# Designing a minibinder against glutathione S-transferase U23

How does a small helical protein grip a surface on which greasy and charged side chains lie side by side? Nonpolar groups favor being covered, while charges pay for any water they lose. That was the problem posed by the GST N-terminal domain of glutathione S-transferase U23 from Arabidopsis thaliana.

The target sequence: EEIILLDYWASMYGMRTRIALEEKKVKYEYREEDLSNKSPLLLQMNPIHKKIPVLIHEGKPICESIIQVQYIDELWPDTN

The starting minibinder: SRLRERPYAKRNLAELVRIRFPGLVDILELAEEVARLAANPGDEASLREAAARAEEVIRELDRAAEEEGVSPNVRRLLNEDRDRYREFIREVQ

Backbone model:
Amino acid sequence: EEIILLDYWASMYGMRTRIALEEKKVKYEYREEDLSNKSPLLLQMNPIHKKIPVLIHEGKPICESIIQVQYIDELWPDTN
Amino acid sequence: SRLRERPYAKRNLAELVRIRFPGLVDILELAEEVARLAANPGDEASLREAAARAEEVIRELDRAAEEEGVSPNVRRLLNEDRDRYREFIREVQ
Repeated sequence: EEIILLDYWASMYGMRTRIALEEKKVKYEYREEDLSNKSPLLLQMNPIHKKIPVLIHEGKPICESIIQVQYIDELWPDTN
Repeated sequence: SRLRERPYAKRNLAELVRIRFPGLVDILELAEEVARLAANPGDEASLREAAARAEEVIRELDRAAEEEGVSPNVRRLLNEDRDRYREFIREVQ
């Protein structure tokens, strides 16, 4: 159940996803991107827009922060 | 099975920052400007302006982290972000 977040520390869109992950207590790997030298993984996972944040779950990318938040809410509902 | 009885949170999670941290919403565009300047530094005047704006972001992150009901995980995240803005300001000076 691997979750990776490709992000940039000052991104307001990434902040939404980070807050959602932390509120749900989801374990994830944070990977900081250098926006002047974007990683091959970022370019592979979001080839159309080449932007962060990108939420990767078991190798599958989700590229819109609003969709990422909905996805997190659906996978980790507030049942506790 | 009770899998579907717990509805998704009725509150809009995409609005989480806006609902929980209204002061932070007011400065998210400012934080985005700091991020653009930090990632692509042009001249020193632009960097000094970004540092001044980063100080405003720091104040709002501090306020957000002190809000009642903020979870420890989110408080830690807000404090870590604040510390990154402090580091940015130090590097500009």

At this site, the target's Trp9, Met12, Met15 and Ile19 mingled with Arg16, Arg18 and Glu22. Each trial made one mutation in the running best. All structures and binding changes described here were predicted by computation, and none was observed experimentally.

## Trial 1: D81Q

D81Q, in the binder's fourth helix, gave a better predicted binder than the start. Gln81 lay against the target's Met15 and hydrogen-bonded to Arg18 and the backbone of Trp9, partners suited to an amide that can both donate and accept. The starting design could not be placed reliably, leaving no old contacts to compare. The mutation was kept.

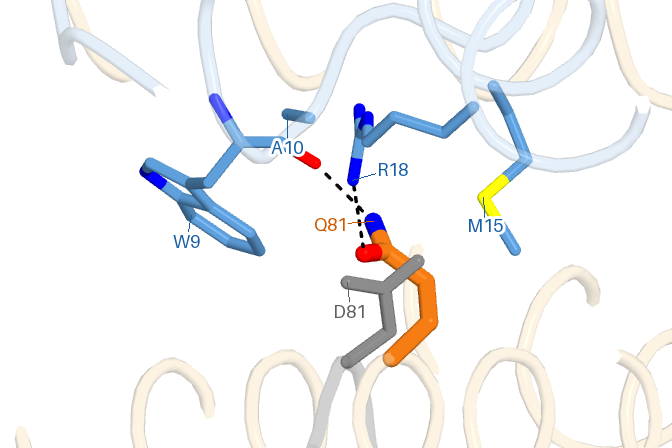
D81Q, with the old side chain in gray, the new one in orange, and target residues Trp9, Ala10, Met15 and Arg18 in blue. In every panel, a dashed line is a polar contact in that particular model; only those that persist from model to model count as bonds in the text.

## Trial 2: A31M

With A31M in the second helix, the design scored far above the running best and replaced it. Alanine had reached only the target's Met12, whereas methionine touched Met15 as well. A longer, flexible nonpolar chain probably filled the space beside these two methionines more completely.

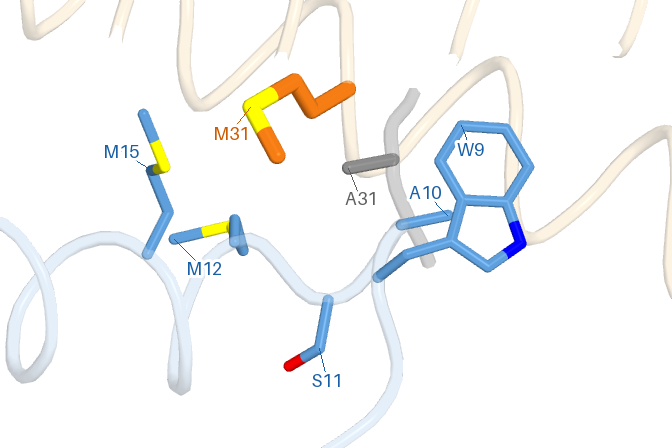
A31M beside target residues Trp9, Ala10, Ser11, Met12 and Met15.

## Trial 3: R76N

R76N, in the fourth helix, scored about level with the running best and was set aside. Arginine had formed a salt bridge with the target's Glu22, while asparagine found no lasting partner. The bridge apparently added little, as often happens when water competes for both charges.

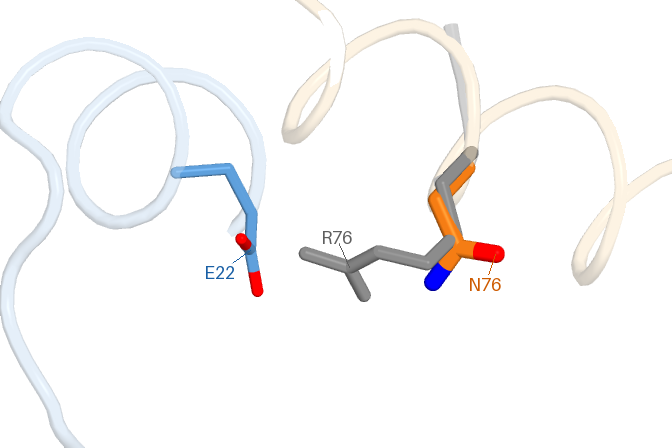
R76N with the target's Glu22.

## Trial 4: M31F

Back in the second helix, M31F underperformed badly in silico, and methionine stayed. Both side chains touched the target's Met12 and Met15, but the binder's Leu28 now lost Met12 and its Leu24 lost Ile19. The rigid ring may have fitted awkwardly where methionine could bend, disturbing its neighbors.

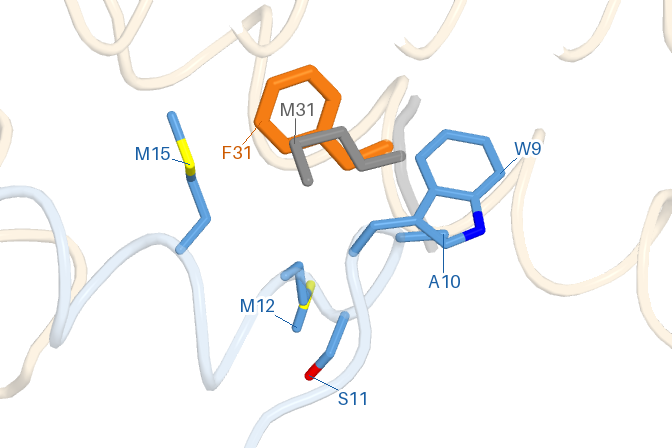
M31F beside target residues Trp9, Ala10, Ser11, Met12 and Met15.

## Trial 5: R84M

The fourth-helix mutation R84M produced a far poorer predicted binder and was discarded. Methionine rested on the target's Trp9, just as arginine had, although several nonpolar contacts disappeared elsewhere. Arginine's flat, positive guanidinium group can stack on an indole ring, and methionine perhaps offered no equivalent.

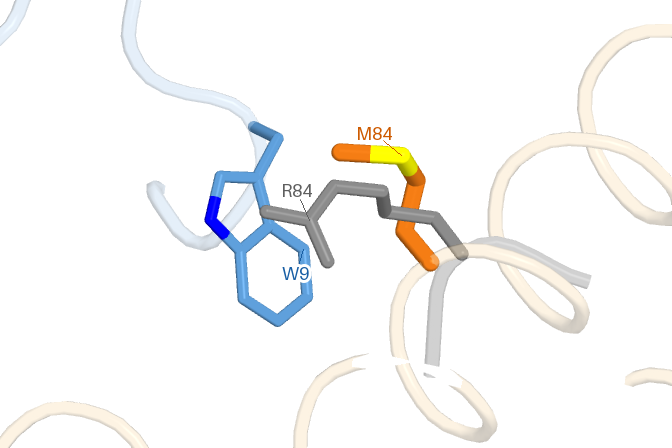
R84M with the target's Trp9.

## Trial 6: N73H

N73H, early in the fourth helix, made little difference in silico and was not kept. Histidine preserved asparagine's packing against the target's Glu22 and also reached Lys25. The binder shifted and traded other contacts, with no evident net benefit.

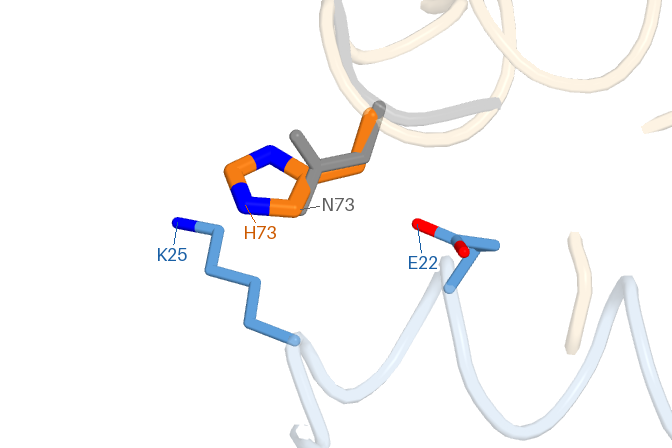
N73H with target residues Glu22 and Lys25.

## Trial 7: L28E

A design carrying L28E in the second helix roughly tied with the running best, which stood. Leucine had touched the target's Met12, Met15 and Arg16. Glutamate held on to Met12, gave up Met15 and formed a salt bridge with Arg16, so the new charge pair may have offset the lost packing.

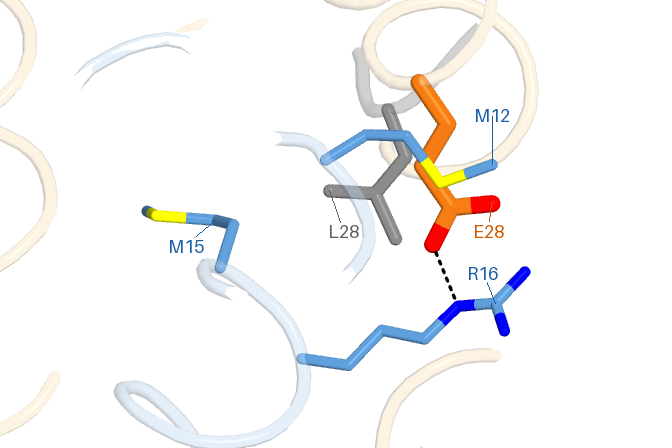
L28E with target residues Met12, Met15 and Arg16.

## Trial 8: A9V

A9V, in a binder loop, gave neither a better nor a poorer predicted binder and was dropped. Alanine had made no consistent contact, and valine only grazed the target's Ile66. So light a touch probably buried too little surface to matter.

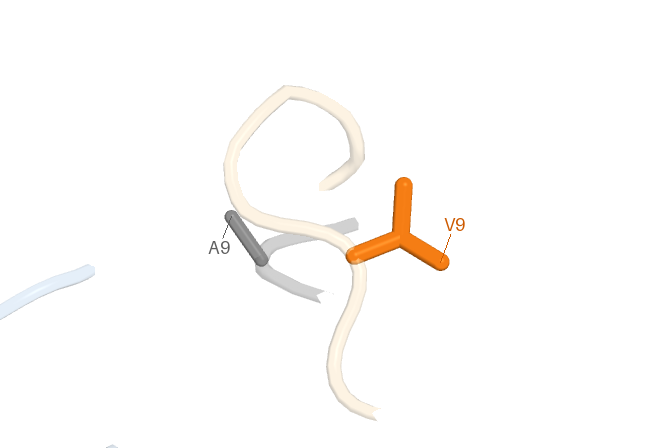
A9V, with no target residue near enough to be drawn.

## Trial 9: Y85F

In the fourth helix, Y85F scored about the same as the running best, so tyrosine remained. Either ring leaned on the target's Trp9. Because the two differ only by a hydroxyl, that group appeared dispensable, though the value of the ring itself went untested.

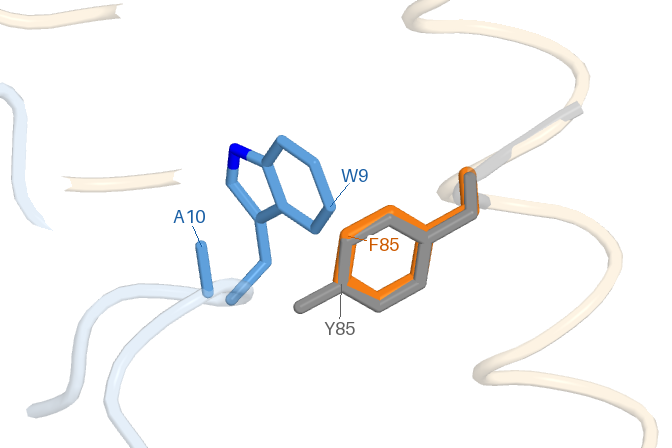
Y85F with target residues Trp9 and Ala10.

## Trial 10: L16Y

L16Y, in the first helix, left performance in silico essentially unchanged and was not adopted. Tyrosine settled against the target's Val69, where leucine had lacked a stable partner. Meanwhile the binder's Leu24 parted from the target's Ile19, possibly cancelling any gain.

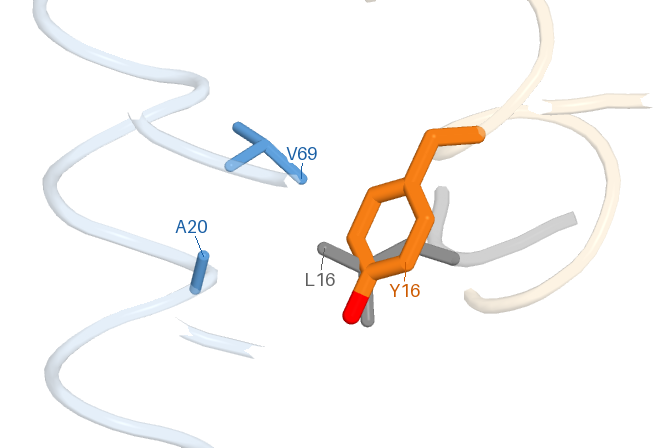
L16Y with target residues Ala20 and Val69.

## Trial 11: L77Q

With L77Q in the fourth helix, the design scored on a par with the running best and went no further. Leucine had spanned the target's Met15, Arg18, Ile19 and Glu22, and glutamine retained only the charged pair. The binder's Val17 picked up Ile19, which may have compensated.

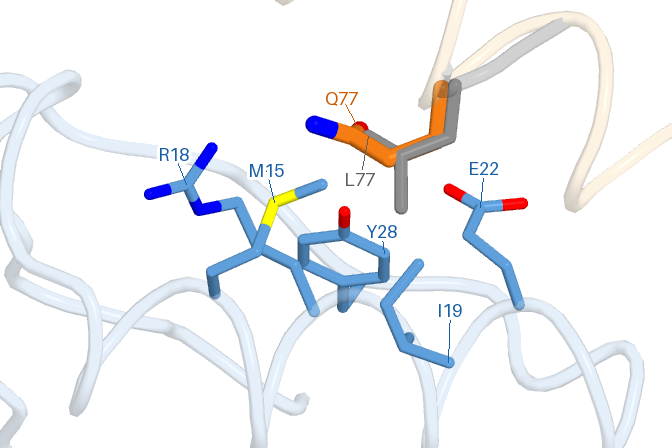
L77Q among target residues Met15, Arg18, Ile19, Glu22 and Tyr28.

## Trial 12: L30K

L30K, in the second helix, outperformed the running best in silico and was carried forward alongside D81Q and A31M. Neither leucine nor lysine made sustained contact with the target. The binder shifted, and its Leu28 left the target's Arg16. These contacts did not explain the improvement, although lysine might simply have suited a position facing water.

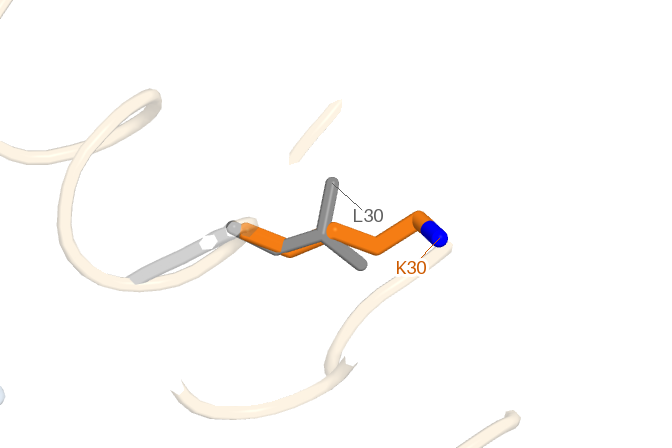
L30K, with no target residue near enough to be drawn.

## Trial 13: Q81D

Q81D, which restored the original residue in the fourth helix, scored far below the running best and was rejected. Aspartate still touched the target's Met15 and turned the hydrogen bond with Arg18 into a salt bridge. However, the bond to the Trp9 backbone vanished, the binder moved, and its Met31 lost the target's Met12. Holding a charge against a methionine plausibly cost more than the bridge repaid.

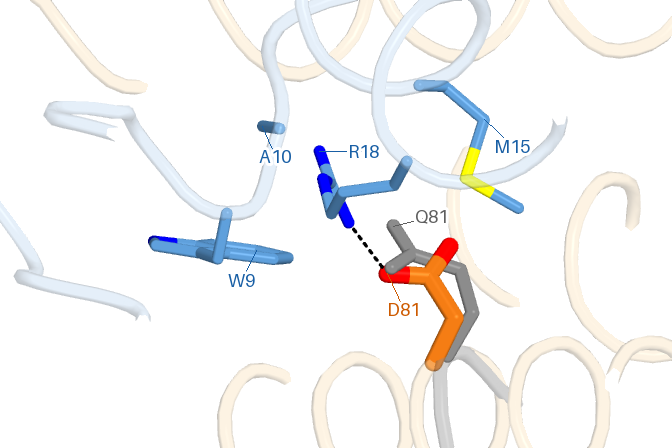
Q81D with target residues Trp9, Ala10, Met15 and Arg18.

## Trial 14: L77F

The fourth-helix mutation L77F yielded a comparable predicted binder, and leucine was retained. Phenylalanine covered the same target residues: Met15, Arg18, Ile19 and Glu22. The binder's Gln81 lost its hydrogen bond to the target's Trp9 backbone here too, suggesting that this bond alone did not account for glutamine's advantage over aspartate.

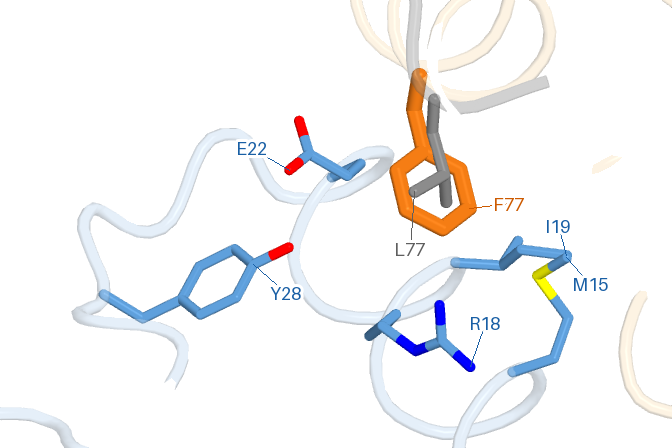
L77F among target residues Met15, Arg18, Ile19, Glu22 and Tyr28.

## Trial 15: R84H

Farther along that helix, R84H slightly underperformed in silico and was not kept. The binder shifted, but histidine, like arginine, lay against the target's Trp9. Its penalty was much milder than methionine's had been, perhaps because a flat, polar ring preserved part of arginine's stacking.

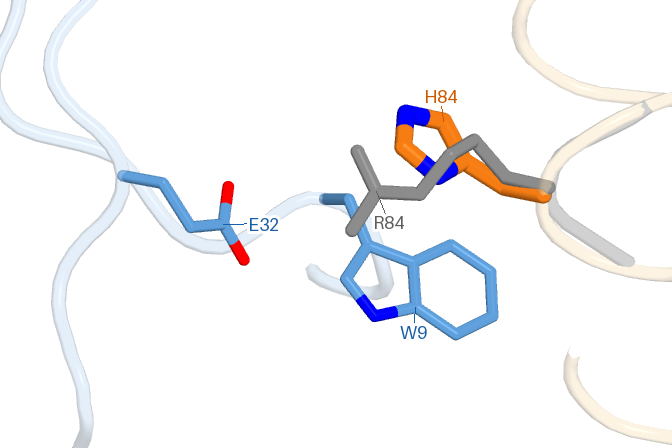
R84H with target residues Trp9 and Glu32.

## Trial 16: L28E

L28E, now made in a second helix that carried Lys30, gave a poorer predicted binder and was discarded. Glutamate again kept the target's Met12 and exchanged Met15 for a salt bridge with Arg16. This time the binder moved, and its Met31 came away from the target's Ala10 and Met15. That wider disruption may explain why a previously neutral mutation now carried a cost.

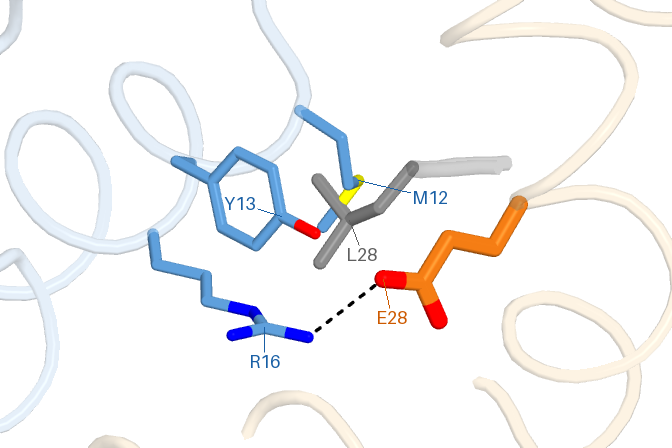
L28E, with the old binder laid onto the new pose, beside target residues Met12, Tyr13 and Arg16.

## Trial 17: L28A

At the same position, L28A scored far below the running best, so leucine stayed. Alanine reached the target's Met12 but no longer Met15, and in the shifted complex the binder's Met31 lost the target's Ala10. Unlike glutamate, alanine offered neither length nor a salt bridge in return, a likely reason for its larger penalty.

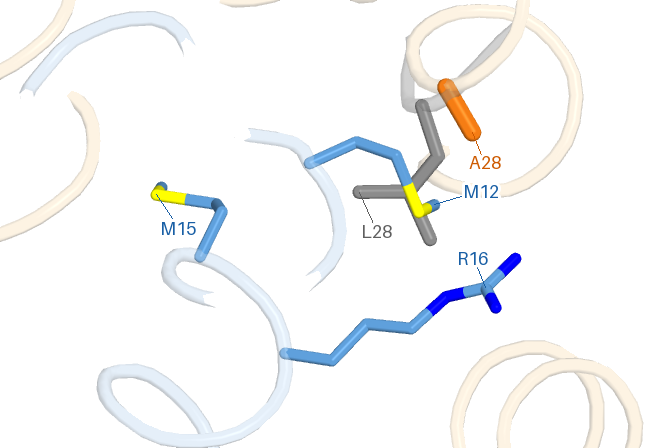
L28A with target residues Met12, Met15 and Arg16.

## Trial 18: N73H

Repeated with Lys30 present, the fourth-helix mutation N73H scored about even with the running best and was left out. Asparagine had both touched the target's Glu22 and hydrogen-bonded to its backbone. As the binder repositioned, histidine kept the packing, lost the bond and added Lys25, seemingly an equal exchange.

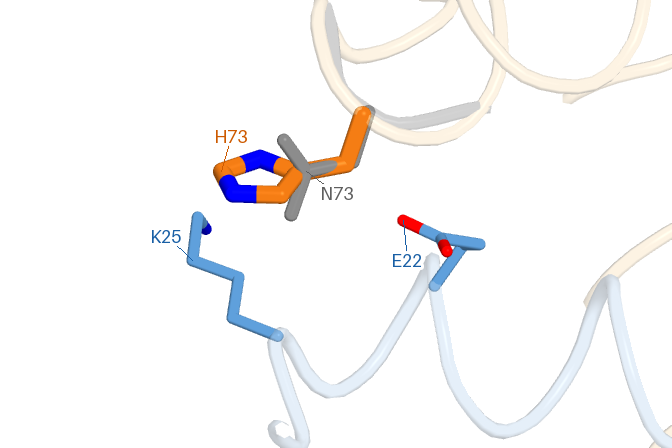
N73H with target residues Glu22 and Lys25.

## Trial 19: M31Q

M31Q, in the second helix, made a much poorer predicted binder and was rejected. Methionine had nestled against the target's Ala10, Met12 and Met15. Glutamine merely brushed these and Ser11, and the binder shifted. Since the two side chains are similar in length, the amide's polarity was the likely difficulty.

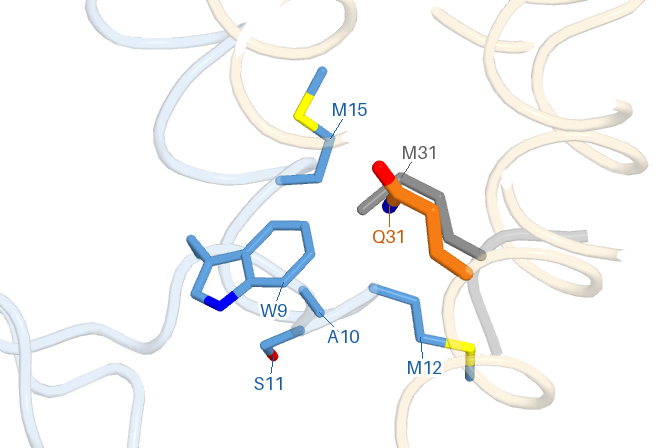
M31Q beside target residues Trp9, Ala10, Ser11, Met12 and Met15.

## The design with D81Q, A31M and L30K

The best design overall emerged from trial 12. It was a far better predicted binder than the start, and its interface was modelled with confidence.

Its sequence: SRLRERPYAKRNLAELVRIRFPGLVDILEKMEEVARLAANPGDEASLREAAARAEEVIRELDRAAEEEGVSPNVRRLLNEQRDRYREFIREVQ

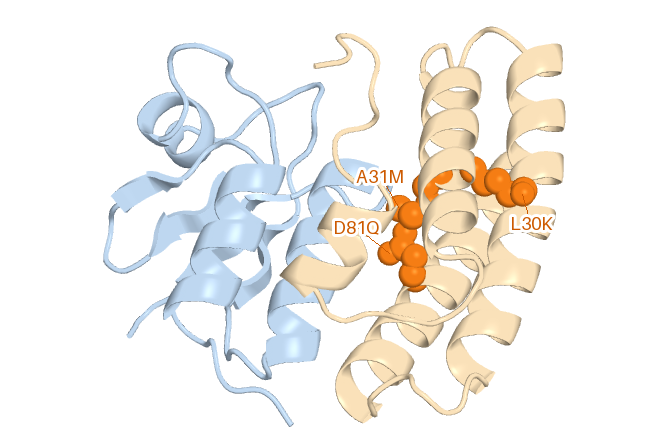
The whole final complex, with the target in pale blue, the binder in pale orange, and the side chains changed by D81Q, A31M and L30K as orange spheres.

So what did this target want? On the binder's second helix, the predictions favored nonpolar side chains fitted to the target's Met12 and Met15. Position 31 did best with flexible methionine, well ahead of small alanine, rigid phenylalanine or polar glutamine. Position 28 favored leucine, with glutamate at best matching it. At position 30, away from direct contact, lysine was preferred to leucine for uncertain reasons.

On the fourth helix, the predictions favored neutral glutamine at position 81, facing the target's Trp9, Met15 and Arg18, and a flat, polar group at position 84, with arginine the best of those tried against Trp9. The binder's Tyr85 and Phe88 also met that tryptophan. Position 77 made broad contact yet accepted both glutamine and phenylalanine, and positions 73 and 76, near the target's Glu22, tolerated the mutations tried.

The changes to avoid, by these predictions, were shrinking position 28, making position 31 aromatic or polar, putting aspartate at 81 and putting methionine at 84. No salt bridge introduced at a mutated position improved a design. The predictions favored close, adaptable packing over the target's methionines, with a neutral hydrogen-bonding group where that patch met charge.